Changes to a minibinder against a Chloroflexota response regulator

The target, from a response regulator transcription factor of unclassified Chloroflexota: MTMLRILVVEDDDAIRELLEFAFREAGHETIGAIDGQHALRLAMANQPDVVVMDLGLPIMSGPEFVMSWRAHLGTPGPPIVVISGRPDVMEVARGLDARAAFAKPFDIEVLVATVSQTQ

The starting minibinder, 87 residues: MEEERRERRRIGYRFMAEIARLVMEARENGGEGFSREEVRALKDFLESDSSKRKVEEMMRRLKRKDPEFAERLGEILKKYREELRRR

Here is the predicted structure of the unmutated complex.
Amino acid sequence: MTMLRILVVEDDDAIRELLEFAFREAGHETIGAIDGQHALRLAMANQPDVVVMDLGLPIMSGPEFVMSWRAHLGTPGPPIVVISGRPDVMEVARGLDARAAFAKPFDIEVLVATVSQTQ
Amino acid sequence: MEEERRERRRIGYRFMAEIARLVMEARENGGEGFSREEVRALKDFLESDSSKRKVEEMMRRLKRKDPEFAERLGEILKKYREELRRR
Repeated sequence: MTMLRILVVEDDDAIRELLEFAFREAGHETIGAIDGQHALRLAMANQPDVVVMDLGLPIMSGPEFVMSWRAHLGTPGPPIVVISGRPDVMEVARGLDARAAFAKPFDIEVLVATVSQTQ
Repeated sequence: MEEERRERRRIGYRFMAEIARLVMEARENGGEGFSREEVRALKDFLESDSSKRKVEEMMRRLKRKDPEFAERLGEILKKYREELRRR
């Protein structure tokens, strides 16, 4: 299994901690962001291999972050995996050309397996 | 040694996965969630009595607000602490 640098974008501190723990236990490196603006700065500074992102972020939404980051890169960038409690998560994920989407509450083990295989 | 260490890590991982699902359910239903410090306290409490006071305070808070949620958390804690202590 290849070590990935994963940007985890989630405004809930507990959920973000739990996600980072699970990815680290799988052998990955994580960077946590609390909102889309924070995610944009961290993504540009760290060049993550994969982004796991909540749709309902404060300040700058998940889709806004992705569009801004892609515009900055001039390319689609690395794979995006979407997590959300919203009922339209699959539609939004498709619009972003996300690699995968998970409706909350999801099985964190399945999320980790999916992310580990995205490369 | 390596085999037992891997198994303890798997138990810890499964515990945290169940906690994560429970936290997400609480947030999606508008319930009171956990702080990052409370999540860390649960992790510490899994393998020892460290953070026992914080976990007890958390459980009292949850029992007042959402007794069913508190019961589910307690069951998860008991299950995984017993599983680890048998090792």

The target's site has a nonpolar middle, including I15, L18, F21, A22, P105 and F106, bordered by acidic D12, D13, E17, E25 and E109 and by basic K104. The binder meets it with its first two helices. All structures and binding outcomes here are computed, and none has been tested by experiment. Each mutant is compared with the parent sequence, meaning the best design so far.

1. Problem: What is the predicted binding consequence of Y13M+K43L? Solution: Improvement. On helix 1, binder Y13 lies against target A22, E25 and E109, whereas methionine only grazes E109. On helix 2, leucine at 43 keeps the lysine's contact with target F21 and adds L18. A nonpolar side chain plausibly suits that patch better, though neither change is tested alone. Both enter the parent sequence.

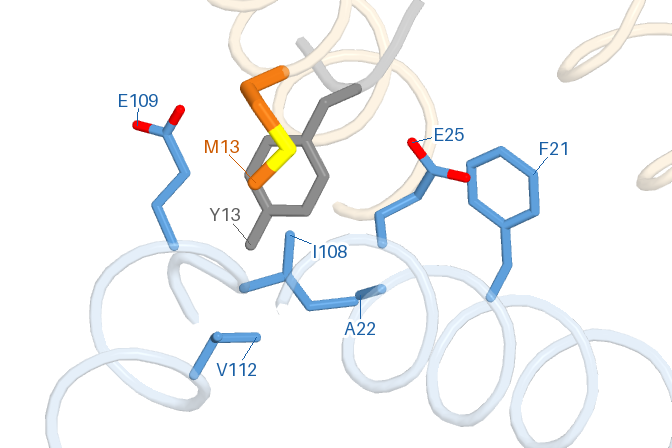
Y13M, with the old side chain gray, the new one orange, and target residues including A22, E25 and E109 blue. Dashes in these pictures mark polar contacts in a single prediction; the description keeps to bonds found in a majority of the models.

2. Problem: Is M13L+R36A expected to weaken or strengthen the binder's grip? Solution: Weaken it, greatly. Leucine at 13 reaches target A22 and E109. Alanine at 36, on helix 2, touches target D13 and E17 and removes a positive charge near target R16. Target L18, meanwhile, trades binder A20 and L43 for M16 and I19. These contacts do not readily explain so large a drop, and the parent sequence stays.

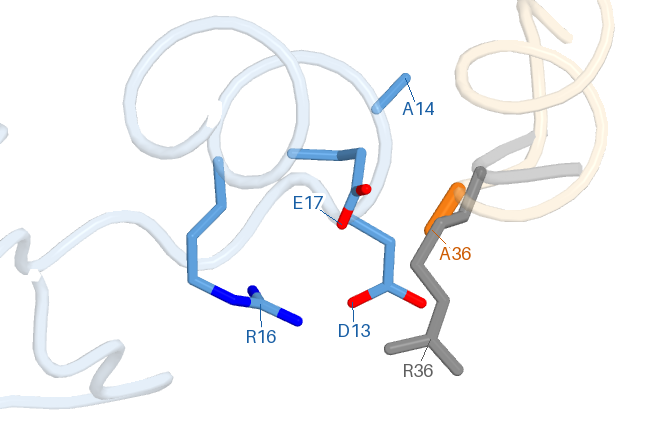
R36A beside target D13, A14, R16 and E17.

3. Problem: Does E38D make this a weaker binder in the prediction? Solution: Not weaker; stronger, in fact. Neither acid at this helix 2 position has a lasting contact with the target. Elsewhere, binder M13, A17 and I19 gain target A22, I108 and L18 respectively, while binder V23 and L43 leave L18 and binder R27 leaves target I15. The shorter side chain may act indirectly, through how the helices sit. E38D is carried forward.

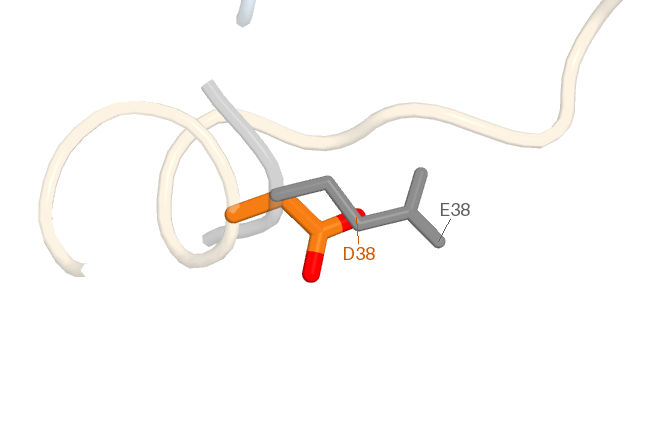
E38D, with no target residue near enough to draw.

4. Problem: What verdict describes the predicted effect of E28I+L43F on binding? Solution: None. Binder E28, on helix 1, only brushes target K104 and P105, while isoleucine rests against K104. Phenylalanine at 43 meets target F21 just as leucine does, and binder A17 loses target I108. The ring seems to offer nothing new, and neither change is kept.

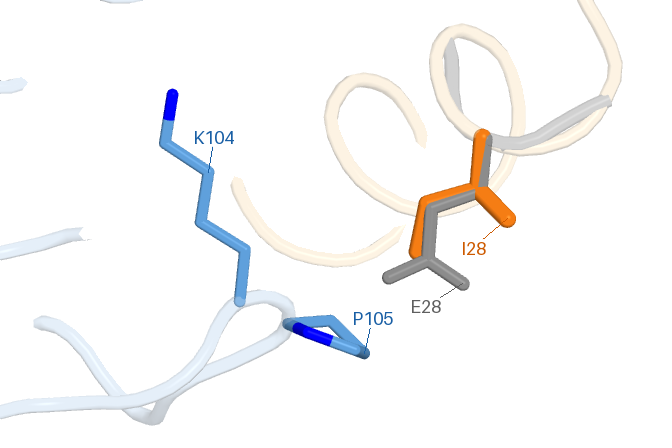
E28I near target K104 and P105.

5. Problem: Does E25M+R36Y loosen or tighten the modelled grip? Solution: It loosens it. Binder position 25, on helix 1, still touches target P105, and position 36 still touches target D13 and E17. Arginine's charge may help beside those acids despite nearby target R16, which would also fit mutant 2, but neither mutant isolates it. Both changes are dropped.

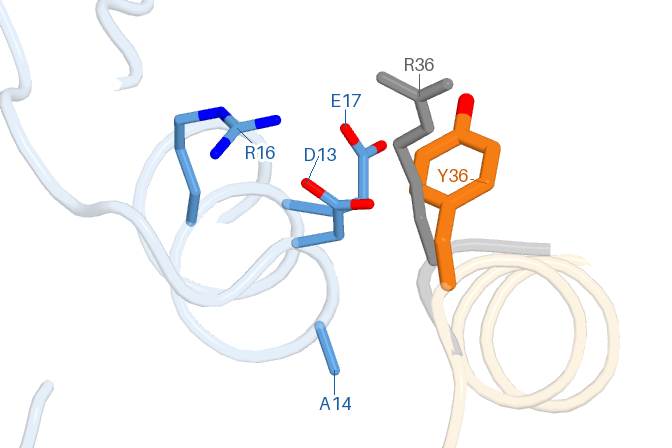
R36Y beside target D13, A14, R16 and E17.

6. Problem: Is the binder predicted to be weaker with R27Y? Solution: Yes, weaker. Binder R27, on helix 1, forms a salt bridge with target D12. Tyrosine touches target D12 and I15 but has no charge to pair with the acid, a likely cause of the decline. Binder M13, A17 and I19 also lose nonpolar contacts, although V23 and E28 gain contacts. The parent sequence keeps arginine.

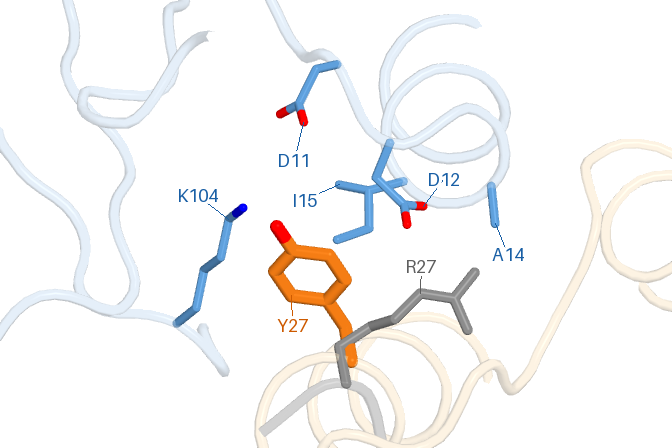
R27Y among target D12, A14, I15 and K104.

7. Problem: What effect on binding is computed for E28L? Solution: None. Leucine skims target G85, K104 and P105, much as glutamate skims the last two. Binder position 28 appears too peripheral for a nonpolar side chain to bury much surface. The change is not adopted.

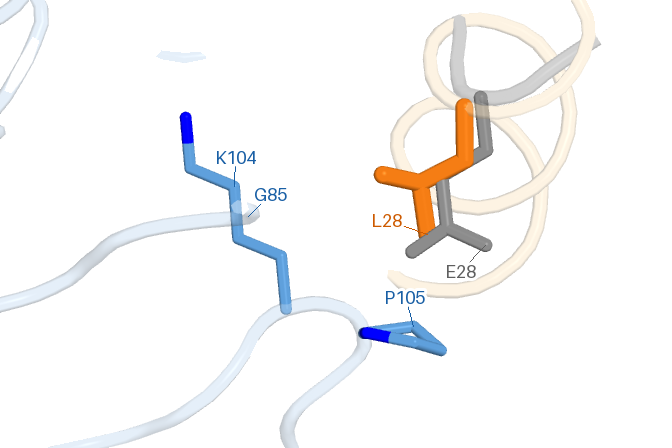
E28L near target G85, K104 and P105.

8. Problem: Should we expect L43Y to weaken or strengthen the grip? Solution: Neither; the predicted grip is essentially unchanged. Tyrosine takes over leucine's contact with target F21. As in mutant 4, an aromatic ring seems to serve about as well as an aliphatic side chain here. Leucine stays.

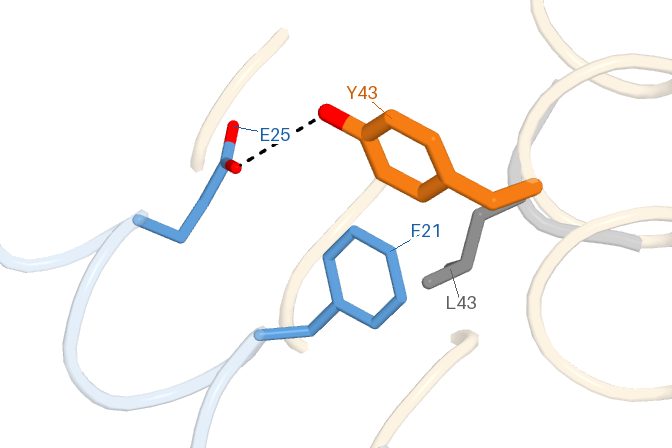
L43Y beside target F21 and E25.

9. Problem: Does M16F+E28F give a weaker binder in the model? Solution: Yes, much weaker. Binder M16, on helix 1, lies across target F21, A22 and E25, while phenylalanine leaves E25 and adds L18 and I108. The ring at 28 meets target G85. Despite gains elsewhere, including a salt bridge from binder R9 to target E25, binder M13 loses target A22 and E109, and binder A17 loses I108. Since position 28 tolerates other changes, a rigid ring at 16 displacing its neighbours is the likelier cause, though unproven. Neither change is kept.

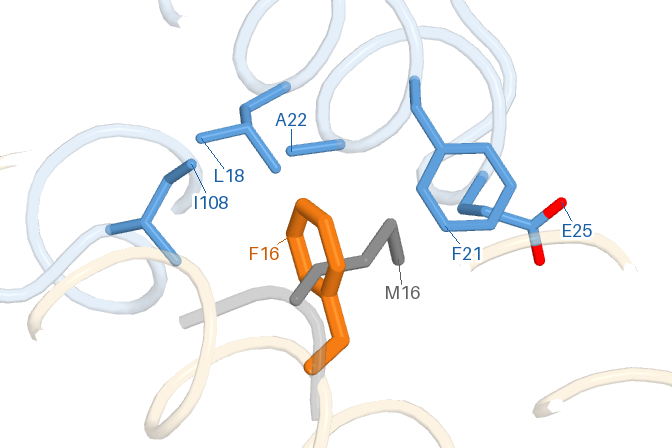
M16F among target L18, F21, A22, E25 and I108.

10. Problem: How would you sum up the predicted consequence of A17Y+R27Y? Solution: Decline, and a large one. Tyrosine at 17, on helix 1, touches target I108 and E109 as alanine does, but binder M13 loses E109. The salt bridge to target D12 disappears again, and new ones from binder R9 and R36 to target E25 and E17 do not compensate. Because R27Y alone costs less, bulk at 17 probably adds to the harm. The parent sequence stands.

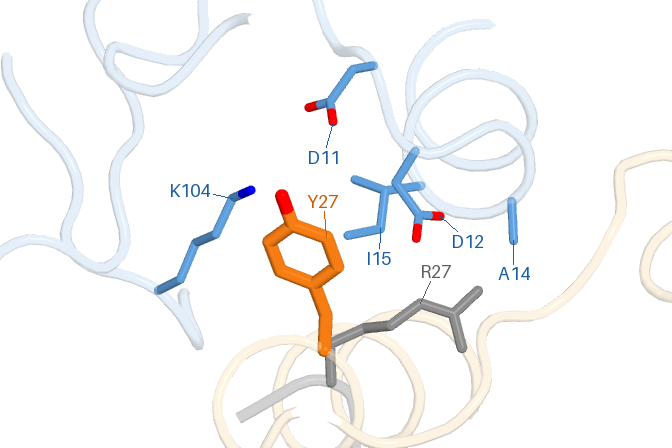
R27Y with target D11, D12, A14, I15 and K104.

11. Problem: Does R27L weaken or strengthen the computed hold on the target? Solution: It weakens it. Leucine touches target D12 and I15 but gives up the salt bridge, and no other contacts shift. This is cleaner evidence that pairing with D12 is worth more than added nonpolar contact with I15. Arginine remains.

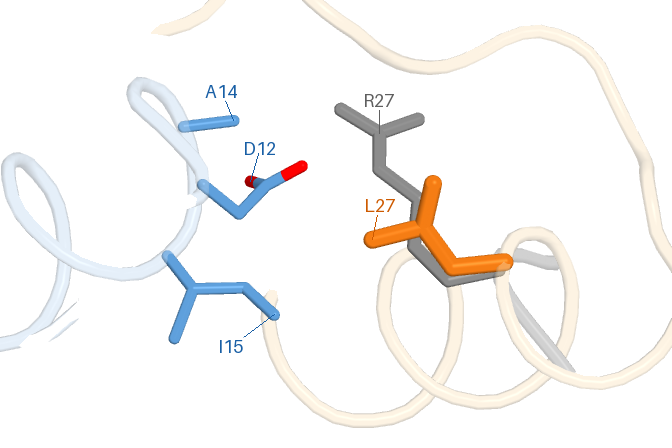
R27L beside target D12, A14 and I15.

12. Problem: Would M24K+R40E be expected to make a weaker binder? Solution: Yes, far weaker. In the parent sequence, M24 on helix 1 nestles among target I15, K104, P105 and F106, and R40 on helix 2 forms a salt bridge with target E17. The mutant cannot be placed reliably on the target, so its contacts are unknown. Lysine in a largely nonpolar pocket, glutamate facing another acid, or both could be responsible. Both are discarded.

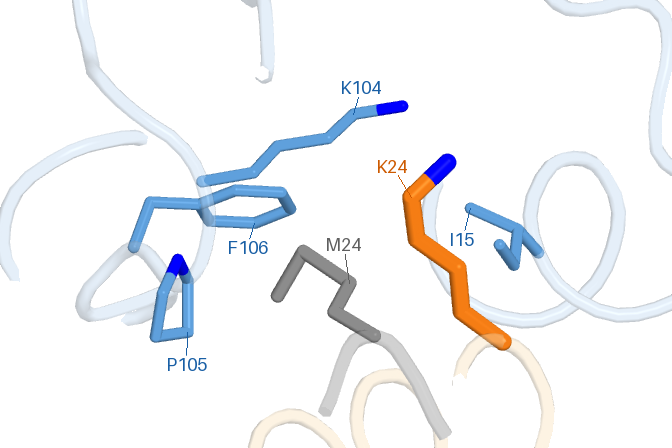
M24K with target I15, K104, P105 and F106.

13. Problem: Briefly, what is the predicted binding consequence of A20I+V39I? Solution: A steep decline. Binder A20, on helix 1, touches target L18 and I108, and isoleucine there swaps I108 for F106. On helix 2, isoleucine at 39 keeps valine's contacts with target A14, E17 and L18. Binder A17 and E25 lose target I108 and P105 respectively. Extra bulk at either close-fitting position may wedge the surfaces apart. The smaller residues stay.

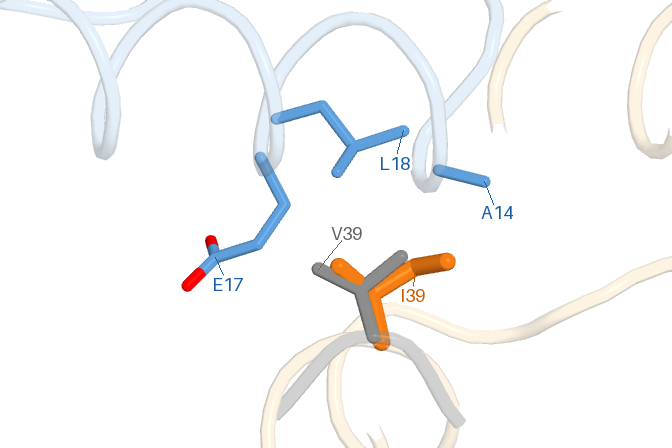
V39I against target A14, E17 and L18.

14. Problem: Is the modelled grip weaker or stronger with A17K+V23M? Solution: Much weaker. Lysine at 17 retains target I108 and E109 and even forms a salt bridge with E109. Along helix 1, position 23 moves from target I15 to L18, while binder M13, I19 and M24 lose target E109, L18 and I15 respectively. Binder E47 also comes near the like-charged target E25. The longer side chains may disturb more than the new bridge repays, and neither is retained.

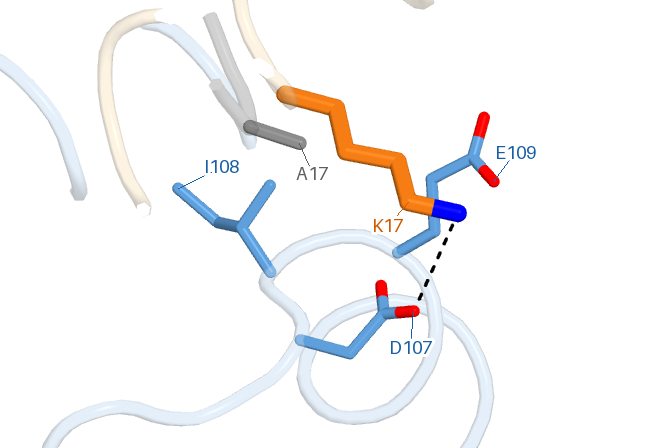
A17K beside target D107, I108 and E109.

15. Problem: Does M24Y+R27K lower the predicted affinity? Solution: Yes, sharply. Tyrosine at 24 keeps target I15, K104 and F106 but exchanges P105 for L18. Lysine at 27 preserves the salt bridge to target D12 and adds I15. Binder M13, A17 and I19 lose target A22, I108 and L18 respectively. The ring may fit the pocket less well than flexible methionine, though the lysine could share the blame. The parent sequence is unchanged.

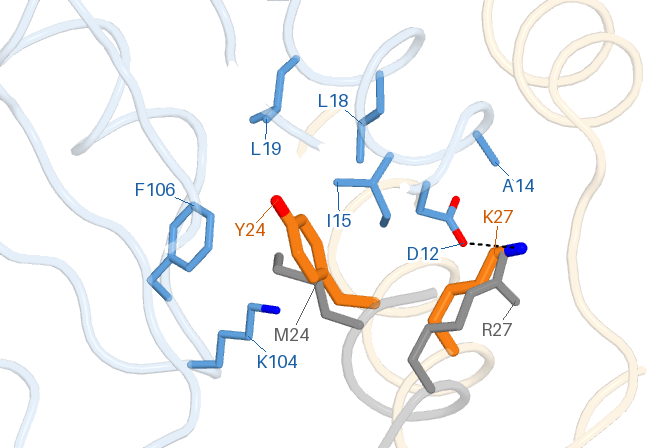
M24Y+R27K among target D12, I15, L18, K104 and F106.

16. Problem: What effect is R21E+E28S predicted to have on binding? Solution: None. Binder R21, on helix 1, lightly touches target P105, F106 and D107. Glutamate settles against F106 and D107 and hydrogen bonds to the D107 backbone, but also puts one acid near another, so gain and cost may cancel. Serine at 28 gives up faint contacts with target K104 and P105. Neither change goes forward.

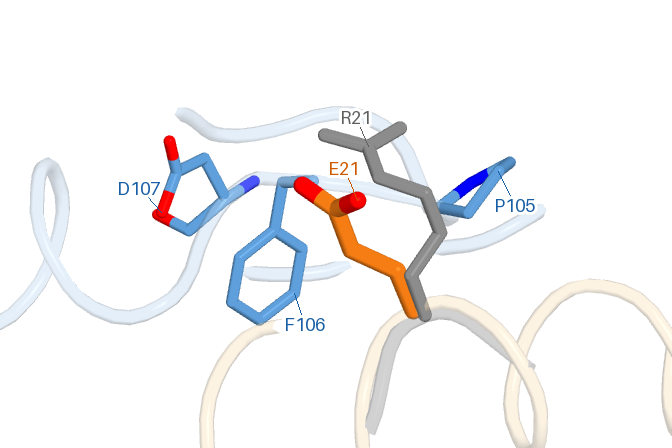
R21E beside target P105, F106 and D107.

17. Problem: Does M13I+R27K weaken or strengthen the expected grip? Solution: It weakens it. Isoleucine at 13 keeps target E109 but loses A22, and lysine again bridges to target D12 and touches I15. Binder A17 and I19 lose target I108 and L18, while binder R9, V23 and E28 gain contacts. Branching at 13 may fit poorly, or lysine may be an imperfect substitute for arginine; this pair cannot tell us which. Both are set aside.

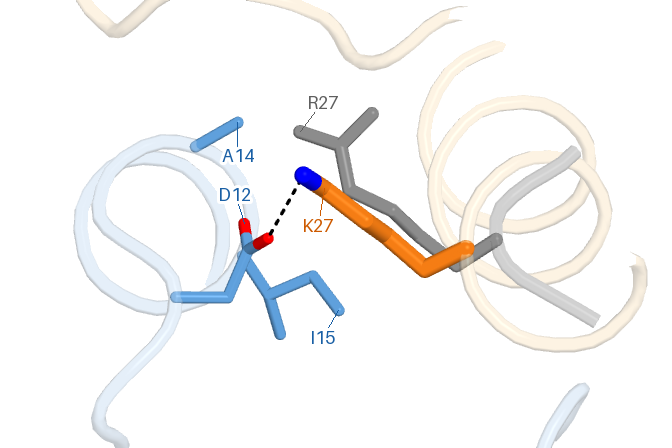
R27K beside target D12, A14 and I15.

18. Problem: Is G12M+A26Y predicted to make the binder weaker? Solution: No, stronger. In the parent sequence, neither of these helix 1 positions has a steady partner on the target. Methionine at 12 now reaches target F21, while tyrosine at 26 remains unengaged. Binder R36 gains a backbone hydrogen bond to target D13, although binder E37 approaches that same acid and binder A17 loses target I108. Covering more of F21 is a plausible benefit, as is replacing glycine in a helix, but an indirect role for the tyrosine cannot be excluded. Both changes are kept.

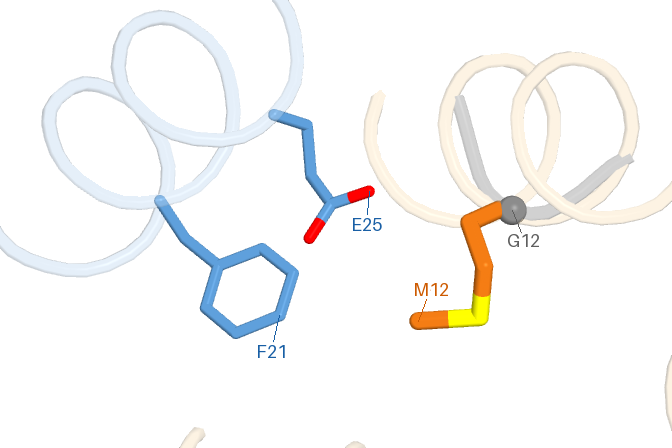
G12M near target F21 and E25.

The best design is mutant 18, which carries G12M+Y13M+A26Y+E38D+K43L. It is predicted to bind far better than the start, with a confidently modelled interface.

Its sequence: MEEERRERRRIMMRFMAEIARLVMEYRENGGEGFSREDVRALLDFLESDSSKRKVEEMMRRLKRKDPEFAERLGEILKKYREELRRR

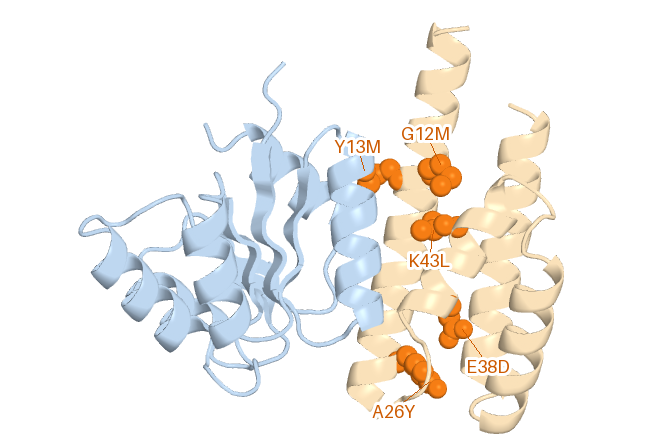
The whole final complex, with the target pale blue, the binder pale orange, and side chains that differ from the start as orange spheres.

What, then, does this target want? The predictions favor nonpolar cover for the middle of its site. Binder M12, M16 and L43 surround target F21, with aromatic rings also tolerated at 43. Binder M13 meets target A22 and E109, binder I19, A20 and V39 cover target L18, and binder M24 fits among target I15, K104, P105 and F106. At the acidic border they favor arginine: binder R27 pairs with target D12, binder R40 pairs with target E17, and binder R36 lies against target D13 and E17. Of these arginines, only R27 is supported by single changes. Binder position 28 accepts several side chains, while aspartate is favored over glutamate at 38 despite having no steady target contact.

The predictions disfavor trading binder R27 for an uncharged residue. With less certainty, since the changes come in pairs, they also argue against enlarging binder A17, A20, V23 or V39, placing rings at 16 or 24, putting a charge at 24, and giving up the positive charge at 36 or 40.